# Binder variants against an IPExxxVDY family protein

The target is an IPExxxVDY family protein from Bacteroidota, or possibly one domain of it.

Target sequence: MNKKNIKVDFEYDYDFLLVGICTPLKEYTLSYLLNKQLQTSLKRSQKDVAMTFDDGLEKGKFSQYEFWDEQFQNQWYLIANTCKVLCAEEIQNQGTIFDGHTQNRKKVKKLIPENANTDYFLQIHGIFTEEAKLNLLKKIKNLERIVSAHFITIAELKSKENLII

Starting minibinder sequence: GKSKAEEIAEIQAESRALFEQVQALKLRLHRLGKDPNGSGEVMAELRRVKAELKAKYARLVAVLQQ

Here is the predicted structure of the unmutated complex.
């Protein structure tokens, strides 16, 4: 019997909101300002989003903040799009620890490389009206030091699997 | 009987548990990939739990309006 006759695609359901935020703010300051503006309580997660690069030679951790909103039954994540990883070539060129300089060059790595200009992602799971979505974006854009904020169409991201937490 | 505050807290706790089930099922479905042999049962359960979560949210809204 041919099981493909059922014609059902079993894919991960990317049914969360994704907002890209461009800002010079550090993650702690951004989370604090978002908490005041949006009446949330984003707190640093126990674990970061971890990835490996360059055939497993380089490891990066992207900062993650989280908040469960009891009132609206939504799960919030604030995730950095940028981390710095130690360059494998710099380690080899320095030889031993006793070469004197501990400073190594670091590469900038992105969680979602196709959105390189984005500094942070706000990822929100739950049920939203269209009005609530627009109000959310408006409030974020009104924060001082936010250069830009926009909804991201997750289906068009090549690296969207990196957002599965 | 339960007070309104107790009912709200119970619905909120149940909703959070259902949300966690949804997230776990979504990860399980992702791990199975596009193989239809194992994913059909997981997808059916995911639909069922999502519907229950929506119903709990609707109930919470109703209780808050009392």
């Amino acid at each position: 019997m041919n099981k493909k006759n059922i014609k059902v695609d079993f894919e991960y359901d990317y049914d969360f909101l994704l907002v890209g935020i461009c800002t010079p703010l550090k993650e702690y300051t951004l989370s604090y300002l978002l908490n005041k503006q949006l009446q949330t309580s984003l707190k640093r997660s126990q674990k970061d989003v971890a990835m490996t690069f360059d055939d497993g030679l380089e490891k990066g951790k992207f900062s993650q903040y989280e908040f469960w909103d009891e009132q609206f039954q939504n799960q919030w994540y604030l995730i950095a799009n940028t981390c710095k990883v130690l360059c494998a070539e710099e380690i080899q060129n320095q030889g031993t620890i006793f070469d004197g300089h501990t400073q190594n060059r670091k590469k900038v790595k992105k969680l979602i490389p196709e959105n390189a200009n984005t500094d942070y992602f706000l990822q929100i799971h739950g049920i939203f009206t269209e009005e609530a979505k627009l109000n959310l974006l408006k409030k974020i854009k009104n924060l001082e030091r936010i250069v830009s904020a926009h909804f991201i169409t997750i289906a068009e991201l090549k690296s969207k699997e990196n957002l599965i937490i | 009987g339960k007070s309104k505050a107790e009912e709200i807290a119970e619905i909120q706790a149940e909703s959070r548990a259902l949300f966690e089930q949804v997230q776990a099922l979504k990860l399980r479905l992702h791990r199975l990939g596009k193989d239809p042999n194992g994913s059909g049962e997981v997808m059916a359960e995911l639909r069922r739990v999502k519907a229950e979560l929506k119903a709990k949210y609707a109930r919470l809204v109703a209780v808050l309006q009392q």

All structures and binding effects described here are computed predictions, not measurements.

## Asn37→Ser and Tyr57→Gly

With Asn37→Ser and Tyr57→Gly, the binder's predicted association with the target deteriorates. Both positions lie in its second helix, where Asn37 makes no lasting contact and Tyr57 rests against the target's Gln73 and Ile127. The variant cannot be placed reliably. Glycine is the likelier cause, since it removes the ring and tends to destabilize helices. The starting design remains the running best.

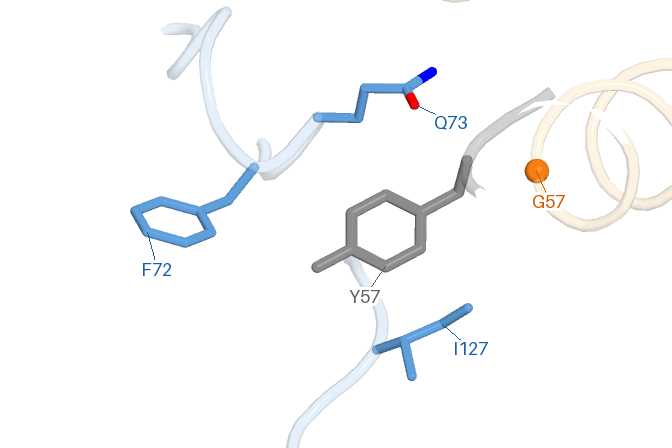
Tyr57→Gly near the target's Phe72, Gln73 and Ile127, with the old side chain gray, the new one orange and target residues blue. The close-ups each come from a single predicted structure, whose polar contacts are dashed; some don't hold up in repeat predictions, and the text doesn't count them.

## Phe19→Val

Predicted affinity following Phe19→Val falls sharply. From the binder's first helix, Phe19 lies against the target's Trp68, Gln75 and His125. With valine, no dependable binding arrangement emerges, probably because a short, branched side chain cannot cover the same surface. Phe19 stays.

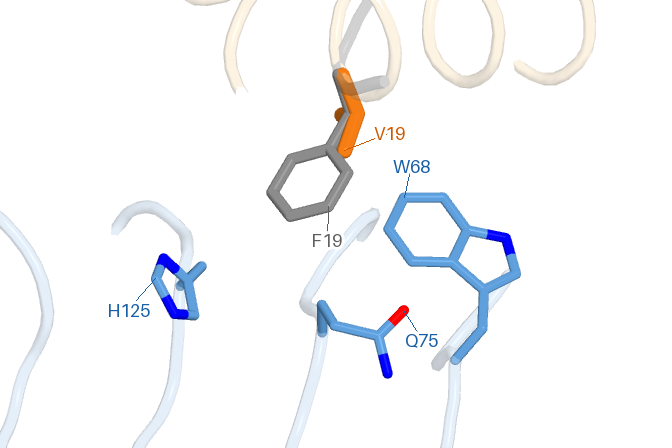
Phe19→Val beside the target's Trp68, Gln75 and His125.

## Lys26→Met and Pro36→Ala

Lys26→Met and Pro36→Ala together produce predicted binding roughly equivalent to that of the running best. In the first helix, Lys26 touches the target's Tyr12, hydrogen-bonds to the Asp13 backbone and forms a salt bridge with Asp15. Methionine trades all this for contact with the target's Ile164. In the second helix, alanine loses proline's contact with the target's Phe10. New nonpolar packing may offset the losses, but neither replacement is kept.

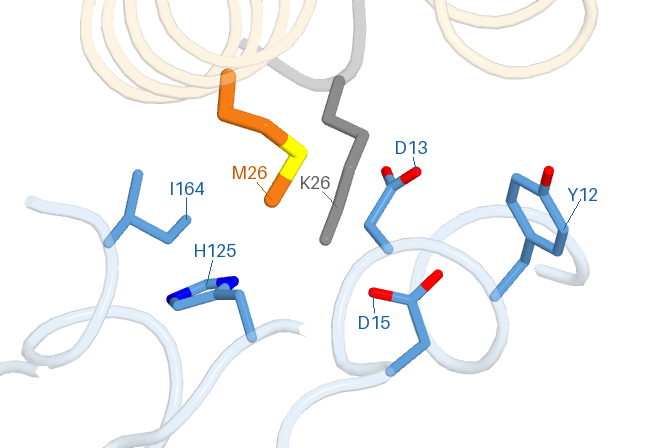
Lys26→Met with the target's Tyr12, Asp13, Asp15, His125 and Ile164.

## Gly40→Phe

Under Gly40→Phe, the interface is expected to become stronger. The contacts do not explain why: glycine only grazes the target's Phe10, and phenylalanine finds no consistent partner. Replacing a flexible glycine may steady the binder's second helix. This variant becomes the running best.

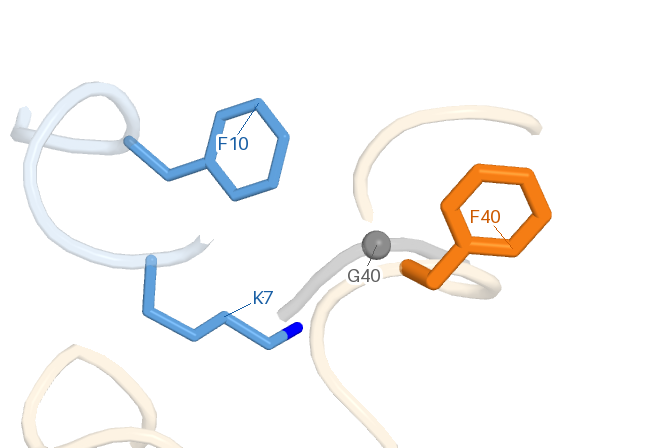
Gly40→Phe near the target's Lys7 and Phe10.

## Ser15→Ala and Lys50→Leu

The computed effect of Ser15→Ala and Lys50→Leu on affinity is strongly detrimental. In the first helix, alanine still touches the target's Gln73 but lacks serine's hydrogen bond to it. In the second, leucine gives up lysine's salt bridges to the target's Asp13 and Asp15 and merely brushes the latter, and the binder repositions. A greasy side chain plausibly suits this acidic loop poorly, though the replacements cannot be judged separately. Both are dropped.

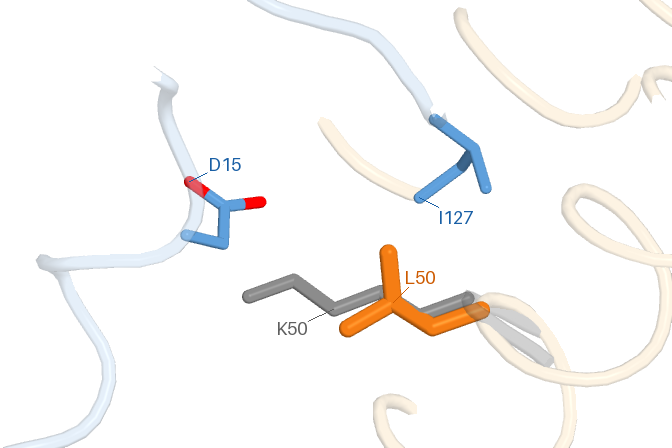
Lys50→Leu near the target's Asp15 and Ile127, with the old binder superimposed on the new pose.

## Phe19→Met and Asn37→Met

With Phe19→Met and Asn37→Met, the modelled association deteriorates greatly. The variant has no reliable placement. Since the binder's Asn37 has no regular partner, suspicion falls on position 19, where flexible methionine replaces a flat ring against the target's Trp68, Gln75 and His125. The running best is unchanged.

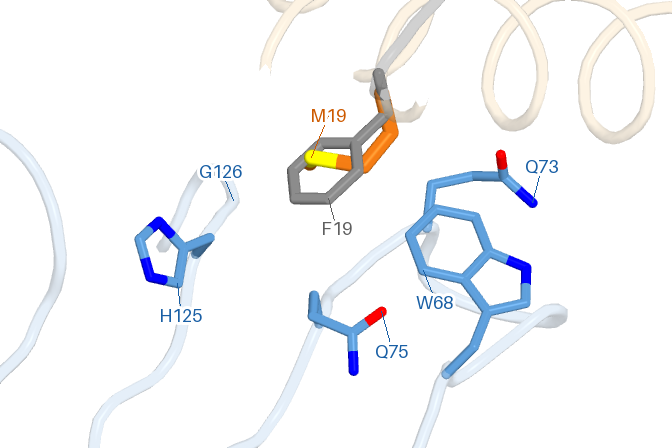
Phe19→Met with the target's Trp68, Gln73, Gln75, His125 and Gly126.

## Ser39→Ala and Tyr57→Arg

Predicted affinity following Ser39→Ala and Tyr57→Arg rises greatly over the running best. Neither serine nor alanine at 39 holds a contact at this stage. Where tyrosine leans on the target's Gln73 and Ile127, arginine hydrogen-bonds to the Gln73 backbone and lies against Gly126. Its long reach and hydrogen-bond donors seem well suited to these strands, although alanine may also help by favoring the helix.

The binder settles differently: its Gln12 bonds to the target's Gln71 backbone, its Arg16 forms a salt bridge with the target's Glu70, and its Ser15 loses the bond to Gln73. Those changes also accompany Ser15→Ala with Lys50→Leu, so they cannot by themselves account for the gain. Ala39 and Arg57 are carried forward.

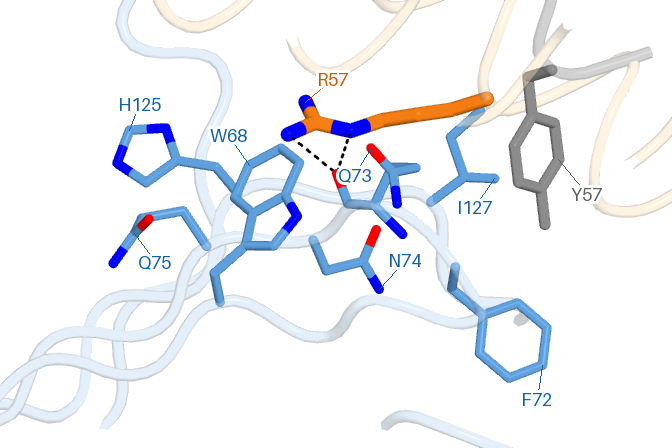
Tyr57→Arg among the target's Trp68, Phe72, Gln73, Asn74, Gln75, His125 and Ile127.

## Leu60→Glu and Leu64→Phe

Leu60→Glu and Leu64→Phe produce much looser predicted binding than the running best. Near the end of the second helix, both leucines touch the target's Phe72, and Leu60 also meets Gln73. Neither new side chain keeps a stable contact. The binder moves, and its Gln12 loses its backbone bonds to the target's Glu70 and Gln71. Losing the nonpolar cover over Phe72 is a likely reason, and both leucines stay.

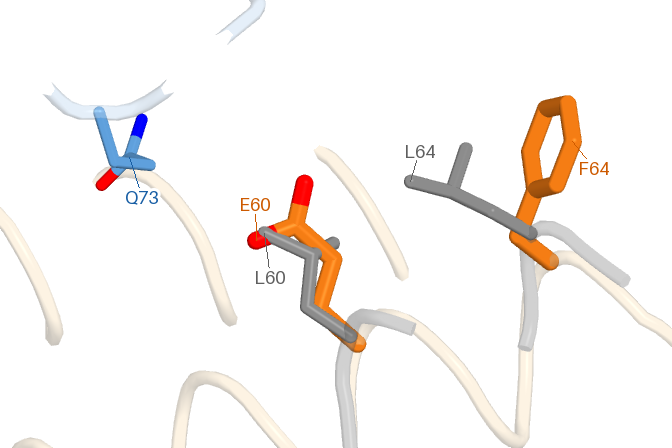
Leu60→Glu and Leu64→Phe near the target's Gln73, with the old binder superimposed on the new pose.

## His30→Met and Met43→Leu

Under His30→Met and Met43→Leu, the interface is predicted to become stronger. Position 30, in the first helix, now lacks a persistent contact with either side chain. In the second helix, Met43 touches the target's Glu11 and Tyr12, whereas leucine touches only Tyr12. The less flexible leucine may fit that ring well, but no added contact explains the gain. Both replacements join the running best.

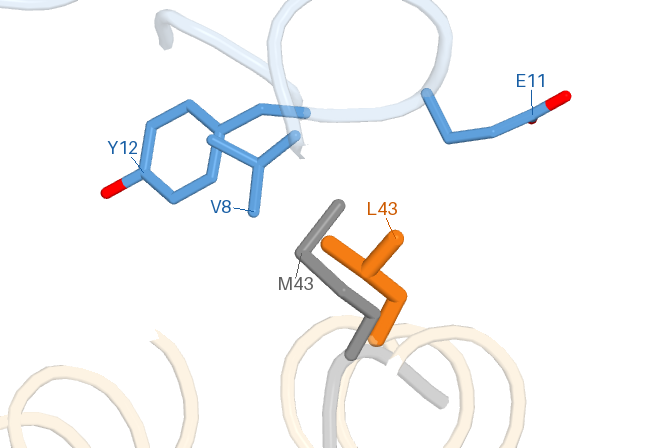
Met43→Leu near the target's Val8, Glu11 and Tyr12.

## Gln12→Leu and Lys54→Tyr

The expected effect of Gln12→Leu and Lys54→Tyr on affinity is severely detrimental. In the first helix, Gln12 hydrogen-bonds to the backbone of the target's Glu70 and Gln71, which a leucine side chain cannot do. In the second, Lys54 rests on the target's Ile127, where tyrosine may be too bulky. No trustworthy complex is obtained, and either change could be responsible. Neither is kept.

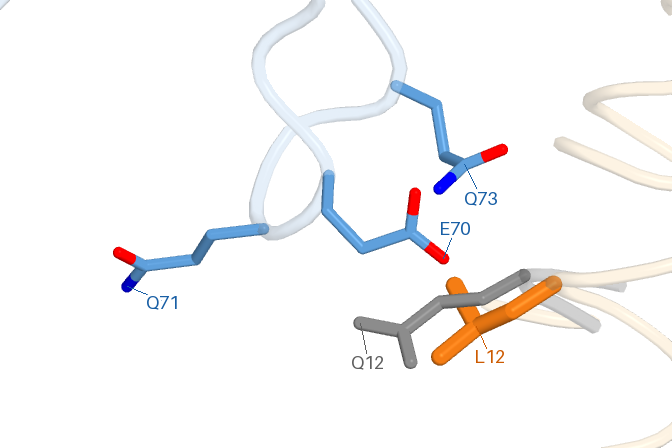
Gln12→Leu beside the target's Glu70, Gln71 and Gln73.

## Lys34→Ile and Leu60→Gln

With Lys34→Ile and Leu60→Gln, the predicted association deteriorates markedly. In the binder's loop, isoleucine just skims the target's Lys7, where lysine has no lasting partner. Gln60 exchanges leucine's packing against the target's Phe72 and Gln73 for hydrogen bonds to Gln73 and the Gln71 backbone. The binder shifts, and its Gln12 and Arg16 lose bonds to those same residues, so the new bonds may simply displace existing ones. The variant is set aside.

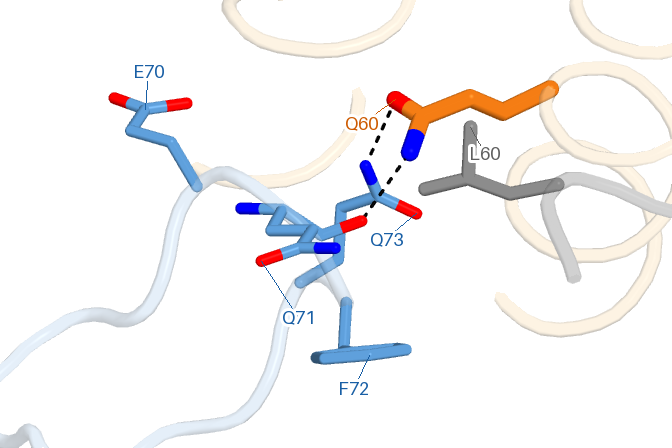
Leu60→Gln with the target's Glu70, Gln71, Phe72 and Gln73.

## Lys50→Arg and Leu60→Tyr

Computed affinity following Lys50→Arg and Leu60→Tyr drops steeply. In the running best, Lys50 hydrogen-bonds to the target's Tyr12 and the Asp13 backbone, and pairs with Asp15. Arginine preserves the charge but has a broader tip, while tyrosine adds bulk where Leu60 meets the target's Phe72. Either might fit badly, but the variant's placement is too uncertain to tell. Both are discarded.

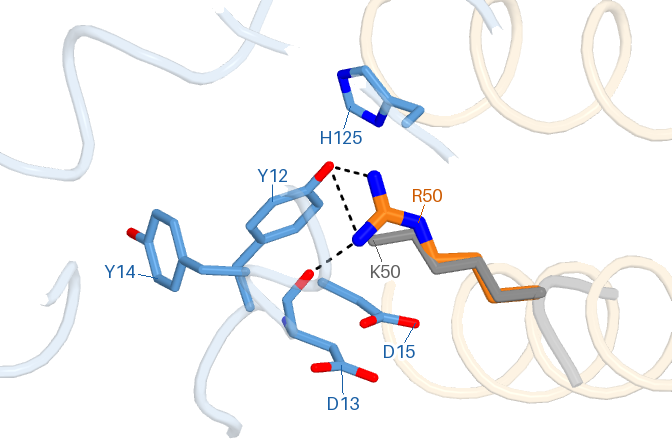
Lys50→Arg near the target's Tyr12, Asp13, Tyr14, Asp15 and His125.

## Phe19→Met and Lys50→Asn

Phe19→Met and Lys50→Asn produce far looser modelled binding than the running best. Methionine retains phenylalanine's contacts with the target's Trp68 and Gln75. The short, neutral asparagine keeps the bond to the target's Tyr12 but loses Asp13 and Asp15, and the binder changes position. The missing charge may matter, although the earlier Met19 variant also fares badly with Lys50 intact. Neither replacement is adopted.

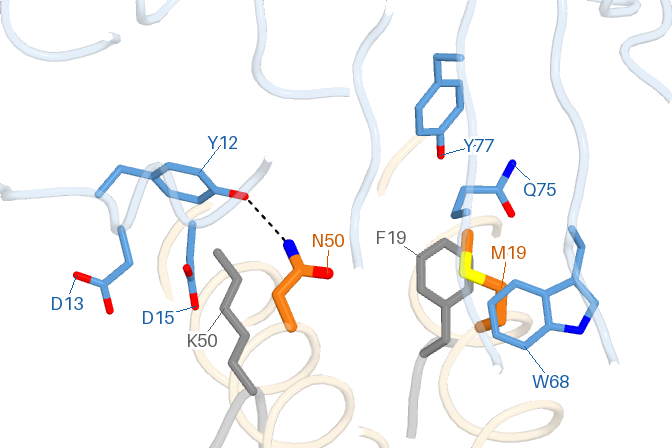
Phe19→Met and Lys50→Asn with the target's Tyr12, Asp13, Asp15, Trp68, Gln75 and Tyr77.

## Ser15→Asp

Under Ser15→Asp, the interface is predicted to become much weaker. The binder's Ser15 sits against the target's Gln73, and with aspartate no convincing complex forms. A larger, charged group is probably hard to accommodate here without costly loss of water. Ser15 stays.

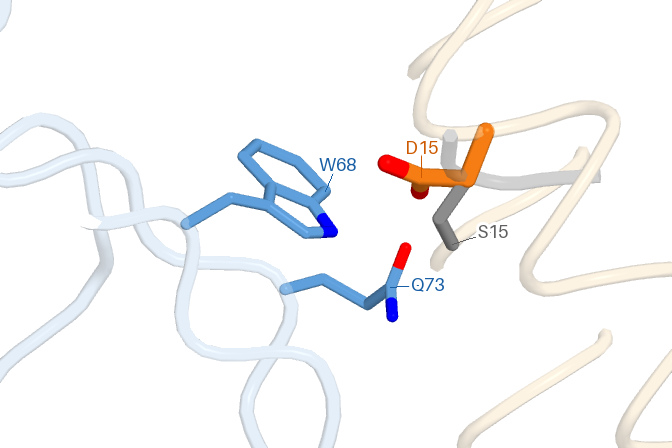
Ser15→Asp beside the target's Trp68 and Gln73.

## Leu60→His

The predicted effect of Leu60→His on affinity is detrimental. Histidine keeps leucine's contact with the target's Gln73 and bonds to the Gln71 backbone, but leaves Phe72. The binder's Val61 also loses Phe72, and its Gln12 loses the bond to Gln71. This lone replacement suggests that nonpolar packing is worth more here than a hydrogen bond. Leu60 stays.

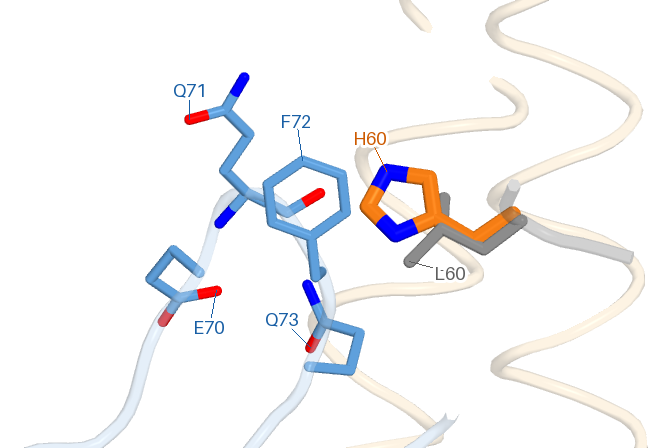
Leu60→His with the target's Glu70, Gln71, Phe72 and Gln73.

## Phe19→Ile

With Phe19→Ile, the modelled association deteriorates. Isoleucine still reaches the target's Trp68, but touches Gln73 in place of Gln75. As with valine, hydrophobicity alone seems insufficient without the broad aromatic face. Phe19 is retained.

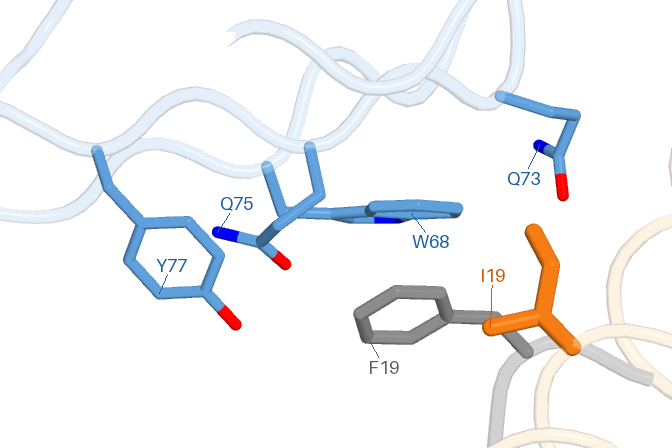
Phe19→Ile near the target's Trp68, Gln73, Gln75 and Tyr77.

## The overall best design

The best design carries His30→Met, Ser39→Ala, Gly40→Phe, Met43→Leu and Tyr57→Arg. It is predicted to bind far better than the start, with a confidently modelled interface.

Final sequence: GKSKAEEIAEIQAESRALFEQVQALKLRLMRLGKDPNGAFEVLAELRRVKAELKAKRARLVAVLQQ

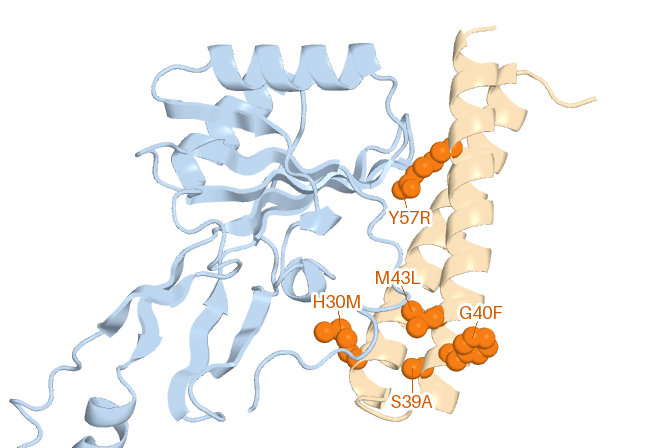
The final complex, with the target pale blue, the binder pale orange and side chains that differ from the start as orange spheres.

## What this target wants from a binder

Along the target's strands, the predictions favor phenylalanine at binder position 19 against Trp68 and Gln75, and a small, neutral residue at 15 beside Gln73. Arginine at 57, which finally bonds to the backbone of the target's Gln73 and His125, accompanies the largest gain, though it is never tested alone.

Around the target's loop from Glu70 to Phe72, they favor polar partners at binder positions 12 and 16 (glutamine and arginine), with nonpolar Leu60, Val61 and Leu64 covering the phenylalanine. The target's acidic loop appears to suit the binder's Lys50, though every replacement there comes with a second change, while the binder's Leu29, Leu43 and Leu46 surround the target's Tyr12. The binder's Gln23 and Lys26 hold the target's C-terminal end, and its Lys54 meets Ile127.

The predictions argue against aliphatic residues at binder position 19, aspartate at 15, polar residues at 60 and, less certainly, glycine at 57 or anything displacing Lys50. They also favor looking beyond direct contacts, since phenylalanine at 40 improves predicted binding without a lasting partner on the target.